The target was a flavodoxin-like domain-containing protein from Brachyspira, possibly represented here by a single domain.

Target sequence: MVNKKFYPTDYRQCVNQAREEQRTDFLPELNVNVNNLSQYDTIIVAFPNWWGTYPQAVKKFLIDNRDISSKKIALLCTHAGSRLGRSVNDLKALYPNANILEGLAISGSSVRNSENDIRNWLKKIGLL

The binder was a 112-residue nanobody, numbered sequentially rather than by an antibody scheme.

Starting sequence: EVQLVESGGGLVQAGGSLRLSCVASGIITDETDLAWYRQPPGNERDWVATIYEDTTHYADSVKGRFTVSRDNAKNTLYLQMNSLEPEDTATYYCWDYDREIWGQGTLVTVSS

Here is the predicted structure of the unmutated complex.
């Protein structure tokens, strides 16, 4: 999920913008609405972990969709070495009573070869 | 090429304290995003603490016991670990988010 209005198309510019948003606690406006979350029991939130946690656009999505806090939530990230970082801690701080499932961190250099890891993870958390 | 070198690990009794250091061979500033991670025996590396500018974050398991800090003049990141528990036994690594590099690690063993 990406805020298209405020995110540049160049990858490095997106990474730098995410850092600025994190440091200033800026919550960008999202161009999309996700409807009908009520039909899902489990939500997987996928994001790049560039600066230790999920980008502020993901935080904005979580805040805008409070119904997520009543569901099972699993974090899935790509990273260059930081794994999930503080993202689970941040999600617990945002929604203290949320049911947070085991997350998965995938090295960005290995994303194409991660199908088995993802499948095994989905089995562990009860979605396969 | 910048390297990170951790030191200060060792064997300590439960309830004790240790101070870890991570010295960078390159310049560290307030704008450098730095973190401590730890890897317990047989487990994955797990996040412990982050510092950037005057902001710090801590994993729940260490909050109130561990303090991250830095001395930019010495290019050094610190982790003060108090009230150590056997569950804190791990190899501790520093991570530089900007350069995407790890240190070599320093082993902390907390005996009961």

The target's site combined helical arginines (Arg19, Arg23, Arg86) with loops around Trp51 and Ala80 to Arg83. Every structure and binding outcome here came from computation, not experiment. Each round made replacements in the parent sequence, meaning the best binder so far.

The first variant, with serine in place of Asp33 (CDR1) and arginine in place of Thr50 (CDR2), was modelled as a far weaker binder. Asp33 had formed salt bridges with the target's Arg19 and Arg23, while Thr50 had no steady partner. No reliable pose emerged, perhaps because an acid was lost and a positive charge added near an arginine-rich surface.

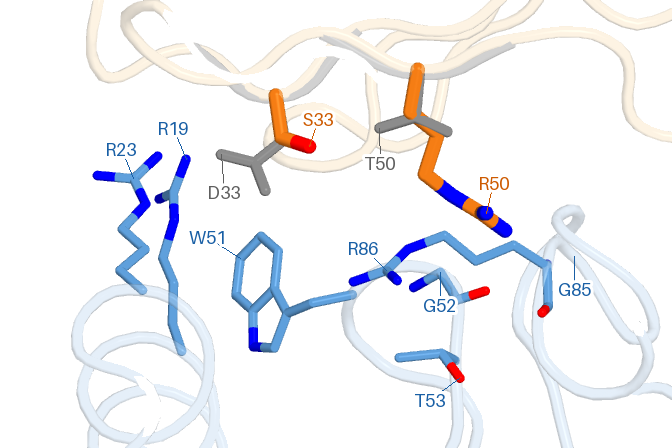
Ser33 and Arg50 overlaid on the parent's pose near target Arg19, Arg23 and Arg86, with old side chains gray, new ones orange and target residues blue. Throughout, dashed lines are the polar contacts of just the one model drawn; the description keeps to bonds found in a majority of the models.

Modelling suggested that, with aspartate in place of Glu31 (CDR1) and tryptophan in place of Tyr52 (CDR2), the binder lost affinity. Glu31 had hydrogen-bonded through its backbone to the target's Arg19 and Arg23, and Tyr52 had rested against Arg23. The variant's placement was too uncertain to show which replacement mattered.

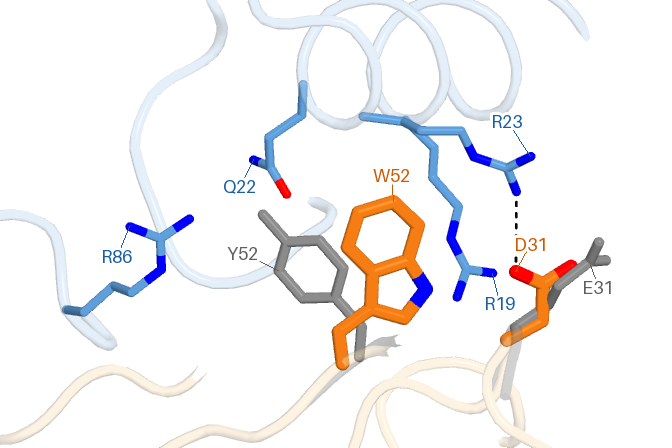
Asp31 and Trp52 beside target Arg19, Gln22, Arg23 and Arg86.

The predicted affinity with aspartate in place of Tyr52, glutamate in place of Tyr58 (CDR2) and phenylalanine in place of Tyr97 (CDR3) roughly equalled the parent's. Asp52 gained a salt bridge to the target's Arg23, while position 58 lost its backbone hydrogen bond to Asn89, so the effects may have cancelled. Phe97 kept tyrosine's packing on the target's Trp51, Gly52 and Ser82. The parent stayed.

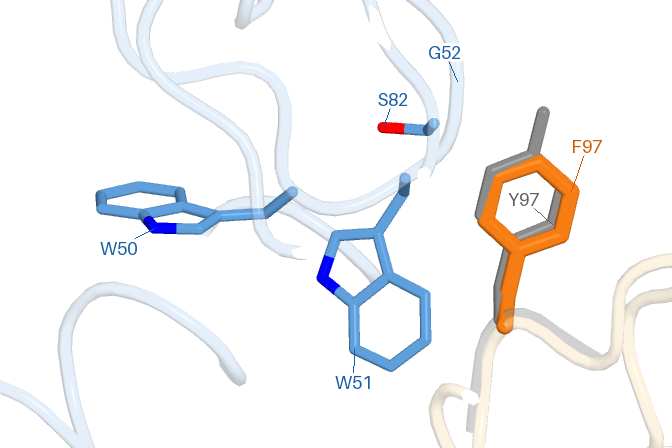
Phe97 beside target Trp51, Gly52 and Ser82.

With phenylalanine in place of Trp95, tryptophan in place of Tyr97 and valine in place of Glu100, all in CDR3, binding was expected to weaken sharply. The originals had covered the target's Gly81, Trp51 region and Ala80, respectively. No dependable pose remained, possibly because three packing surfaces changed shape together.

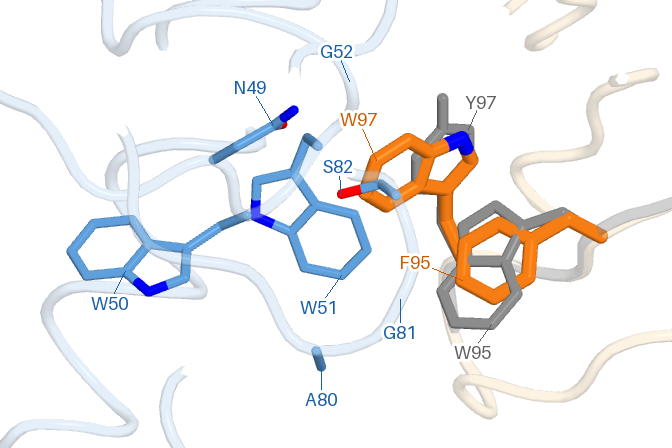
Phe95 and Trp97 overlaid on the parent's pose near target Trp51 and Gly81.

Carrying aspartate in place of Glu31 and phenylalanine in place of both Asp33 and Asp98 (CDR3), the binder was predicted to bind far worse. Both original aspartates had paired with the target's Arg19. Phenylalanine cannot form such salt bridges, which may explain why the complex could not be modelled confidently.

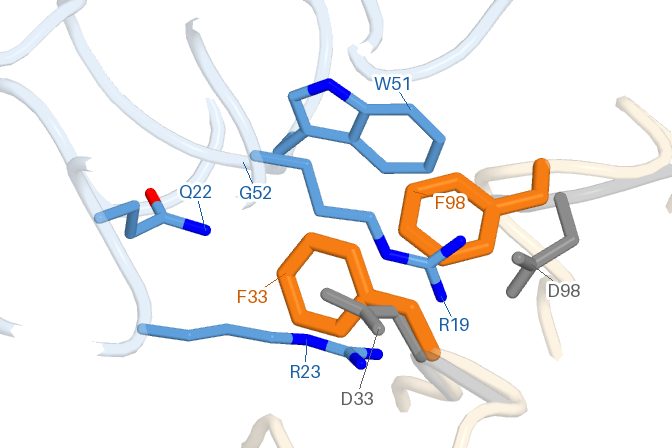
Phe33 and Phe98 overlaid on the parent's pose near target Arg19, Arg23 and Trp51.

Serine in place of Glu31, glutamine in place of Asp33 and methionine in place of Tyr97 made the binder more potent in the prediction. Ser31 kept the backbone bond to the target's Arg19, Gln33 traded its salt bridges for a hydrogen bond to Gln22, and Met97 still packed on Trp51 and Gly52. Elsewhere, the binder's Glu53 lost its salt bridge to Arg23, but Asp60 gained one to the target's Lys92 and Trp95 hydrogen-bonded to Ser82. An acid at 33 was evidently dispensable, and this variant became the parent sequence.

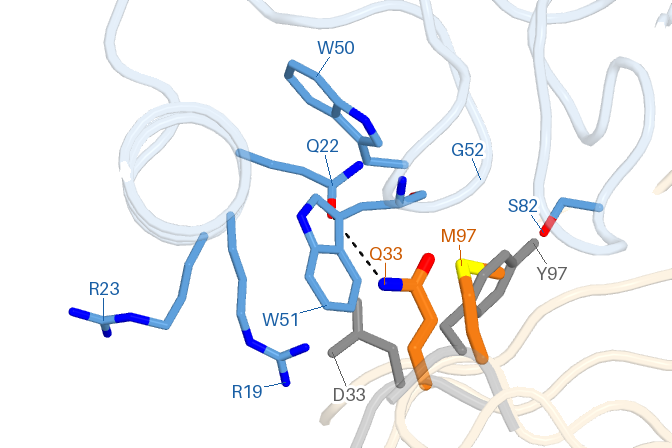
Gln33 and Met97 beside target Arg19, Gln22, Trp51 and Gly52.

The variant with methionine in place of Tyr58 and glycine in place of Glu100 was computed to be a much weaker binder, with no trustworthy pose. Tyr58 had bonded to the target's Asn89 through its backbone, which its ring may have helped position. Glycine left no side chain to cover the target's Ala80.

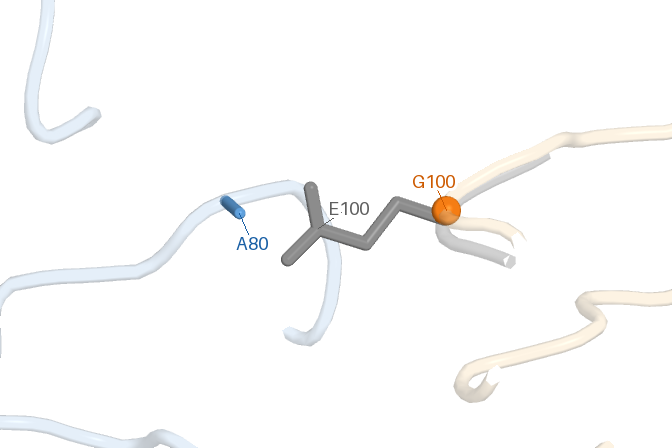
Gly100 overlaid on the parent's pose near target Ala80.

Modelling suggested that, with leucine in place of both Tyr58 and Asp98 and serine in place of Ala59 (CDR2), the binder lost much of its affinity. Ala59 had only grazed the target's Asn89. With no clear pose to inspect, the likelier causes were the lost charge opposite Arg19 and the change at 58.

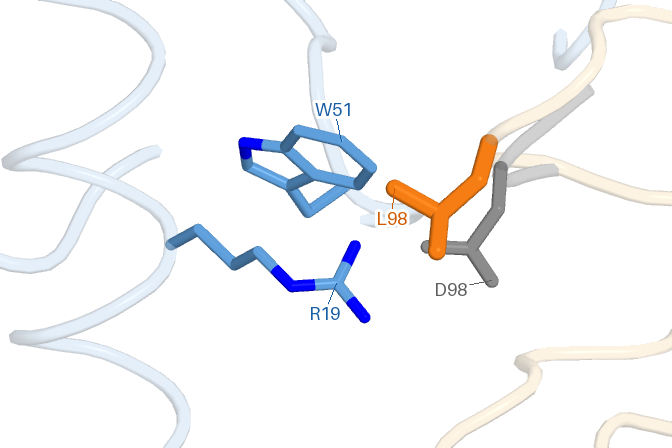
Leu98 overlaid on the parent's pose near target Arg19 and Trp51.

The computed affinity with threonine in place of Ser31 and glutamate in place of Tyr52 about matched the parent's. Thr31 added a backbone bond to the target's Arg23, and Glu52 formed salt bridges to Arg19 and Arg23, which tyrosine had only brushed. Exposed ion pairs often barely repay the cost of shedding water, perhaps explaining the lack of gain. Neither replacement was kept.

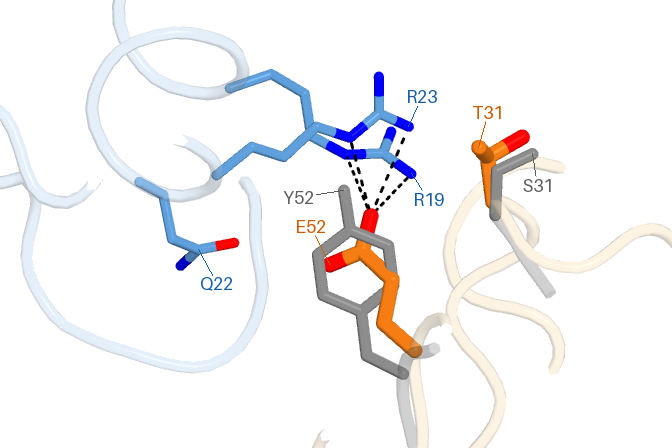
Thr31 and Glu52 beside target Arg19, Gln22 and Arg23.

With glutamate in place of both Tyr58 and Trp95 and glutamine in place of Asp98, binding was expected to weaken greatly, and no convincing pose was found. Trp95 had lain across the target's Ala80 and Gly81 while bonding to Ser82, a role glutamate seemed ill suited to fill. Neutral Gln98 also could not maintain the salt bridge to Arg19.

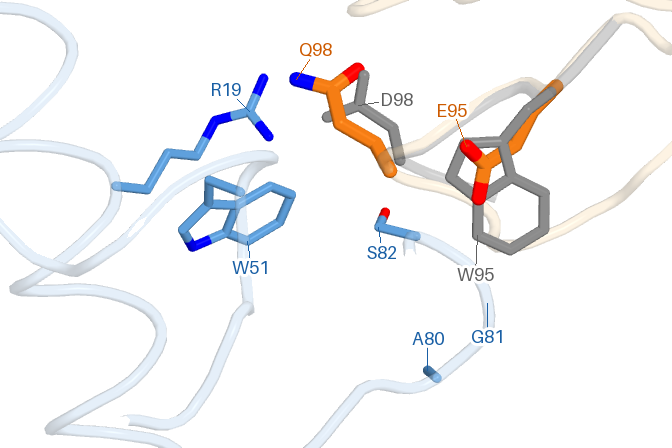
Glu95 and Gln98 overlaid on the parent's pose near target Arg19, Gly81 and Ser82.

Carrying arginine in place of Tyr52, tryptophan in place of His57 (CDR2) and glutamate in place of Asp98, the binder was predicted to bind better. Arg52 hydrogen-bonded to the target's Gln22, despite lying near the like-charged Arg86. Trp57 packed on Arg86 as histidine had, but with a broader ring. The longer Glu98 kept the Arg19 salt bridge and also reached the target's Trp51, whose backbone gained a bond from the binder's Gln33. All three replacements entered the parent sequence, their separate contributions unresolved.

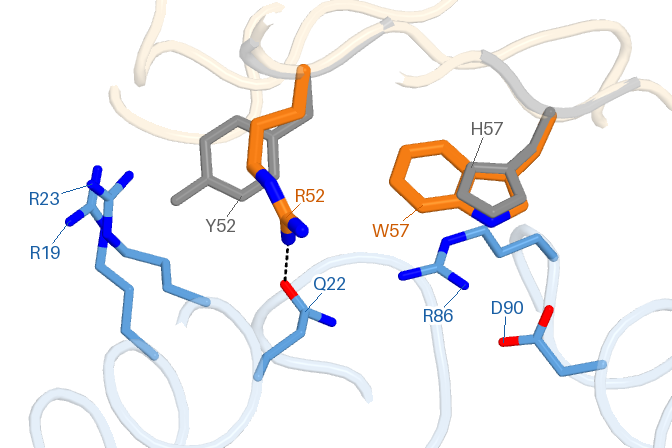
Arg52 and Trp57 beside target Gln22, Arg23 and Arg86.

Glutamate in place of Arg52, glutamine in place of Glu53 (CDR2) and histidine in place of Trp95 left the binder less potent in the model. Glu52 exchanged the bond to the target's Gln22 for a salt bridge to Arg19, and position 53 lost its faint contact with Arg23. The smaller His95 gave up Ala80 and Gly81 and scarcely reached Ser82. Contacts from other binder residues to Trp51 and Asn89 also disappeared, suggesting a wider loosening.

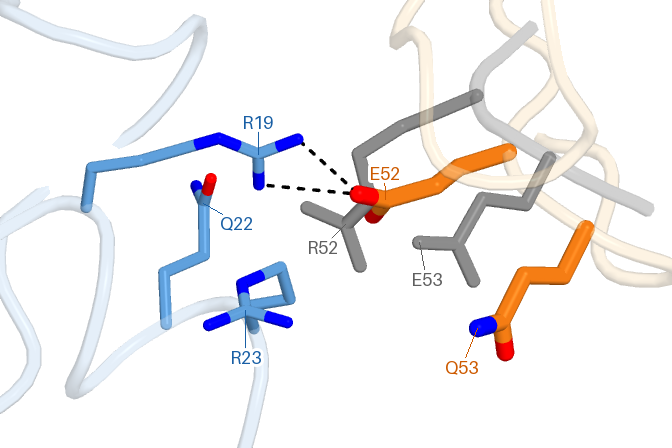
Glu52 and Gln53 beside target Arg19, Gln22 and Arg23.

The variant with lysine in place of both Arg52 and Glu98 and glutamine in place of Tyr58 was modelled as a far weaker binder. Its pose was unreliable, but turning the partner of the target's Arg19 positive plausibly swapped attraction for repulsion. The parent's bonds to Gln22 and Asn89 were also put at risk.

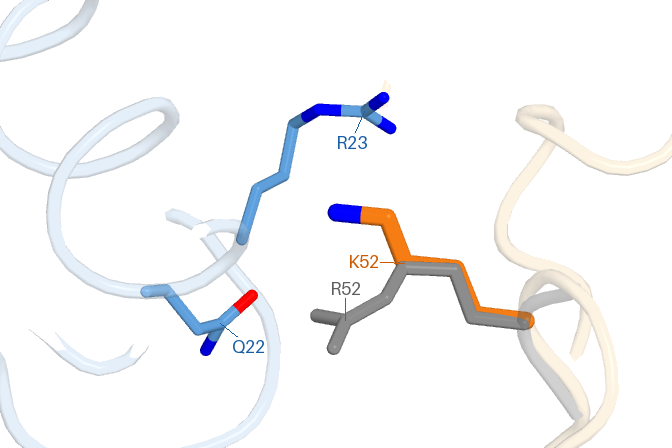
Lys52 overlaid on the parent's pose near target Gln22 and Arg23.

Modelling suggested that, with lysine in place of Thr55 (CDR2) and leucine in place of Glu100, the binder gained affinity. Thr55 had lacked a steady partner, whereas Lys55 formed a salt bridge with the target's Asp25. Leu100 packed on Ala80 as glutamate had, probably a better match for that nonpolar residue. Both were carried into the parent sequence.

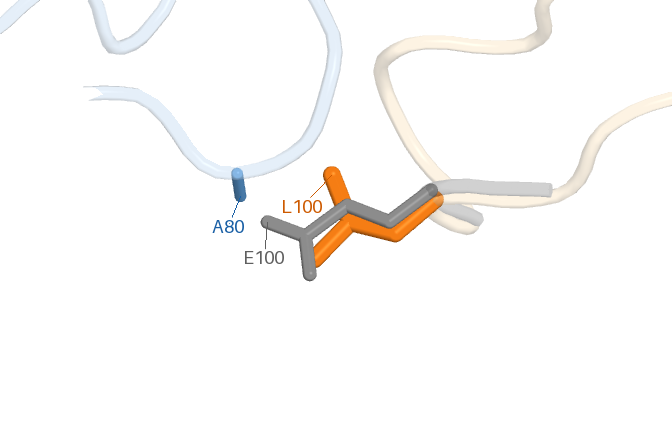
Leu100 beside target Ala80.

The predicted affinity with leucine in place of both Glu53 and Lys55 trailed the parent's. Neither leucine held a steady contact, so the salt bridge to the target's Asp25 and the light touch on Arg23 vanished. The binder's Arg52 also left Gln22 and Arg86, and a new bond from Gln33 to Arg86 apparently did not compensate.

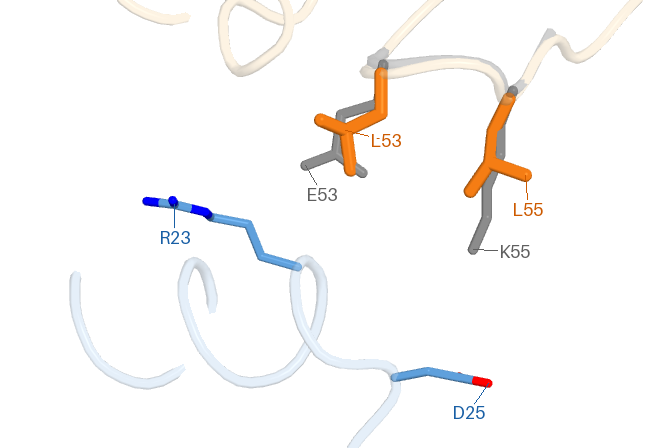
Leu53 and Leu55 beside target Arg23 and Asp25.

With lysine in place of Arg52 and leucine in place of Tyr58, binding was expected to weaken. Lys52 preserved the bond to the target's Gln22 and avoided the close approach to Arg86, but Leu58 lost the backbone bond to Asn89. That pointed toward position 58, though the two were not tested separately.

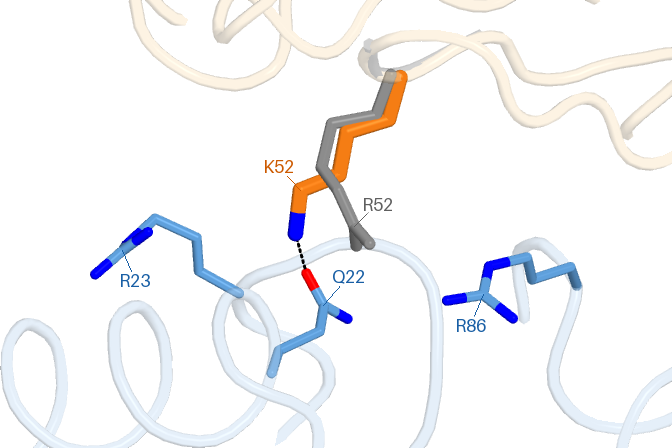
Lys52 beside target Gln22, Arg23 and Arg86.

The best design was therefore the one that introduced Lys55 and Leu100, which also carried Ser31, Gln33, Arg52, Trp57, Met97 and Glu98. It was predicted to bind far better than the start, with moderate confidence in its interface.

Final sequence: EVQLVESGGGLVQAGGSLRLSCVASGIITDSTQLAWYRQPPGNERDWVATIREDKTWYADSVKGRFTVSRDNAKNTLYLQMNSLEPEDTATYYCWDMERLIWGQGTLVTVSS

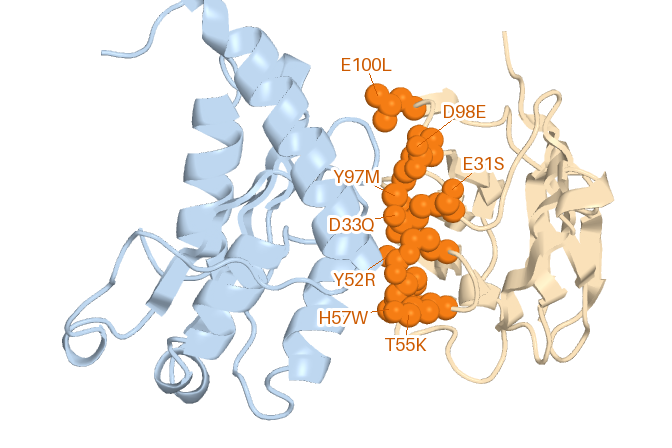
The final complex, with the target pale blue, the binder pale orange and side chains differing from the start as orange spheres.

For this target, the predictions favored an acid at binder position 98 facing Arg19, tryptophan at 95 over Ala80 to Ser82, and tyrosine at 58 beside Asn89. They also favored glutamine at 33 and arginine at 52 toward Gln22, lysine at 55 toward Asp25, and tryptophan at 57 against Arg86. Methionine at 97 and leucine at 100 supplied nonpolar packing on the target's Trp51 and Ala80. The binder's framework carried the rest through Tyr37, Glu44, Arg45, Trp47, Asp60 and Trp102, none of which was varied.

The changes to avoid were a neutral or positive residue at 98, a smaller one at 95, and replacement of Tyr58, none of which appeared in an improved variant. Adding an acid at 52 likewise brought no predicted gain, despite the nearby arginines. Because replacements always came in groups, each of these preferences remained an inference.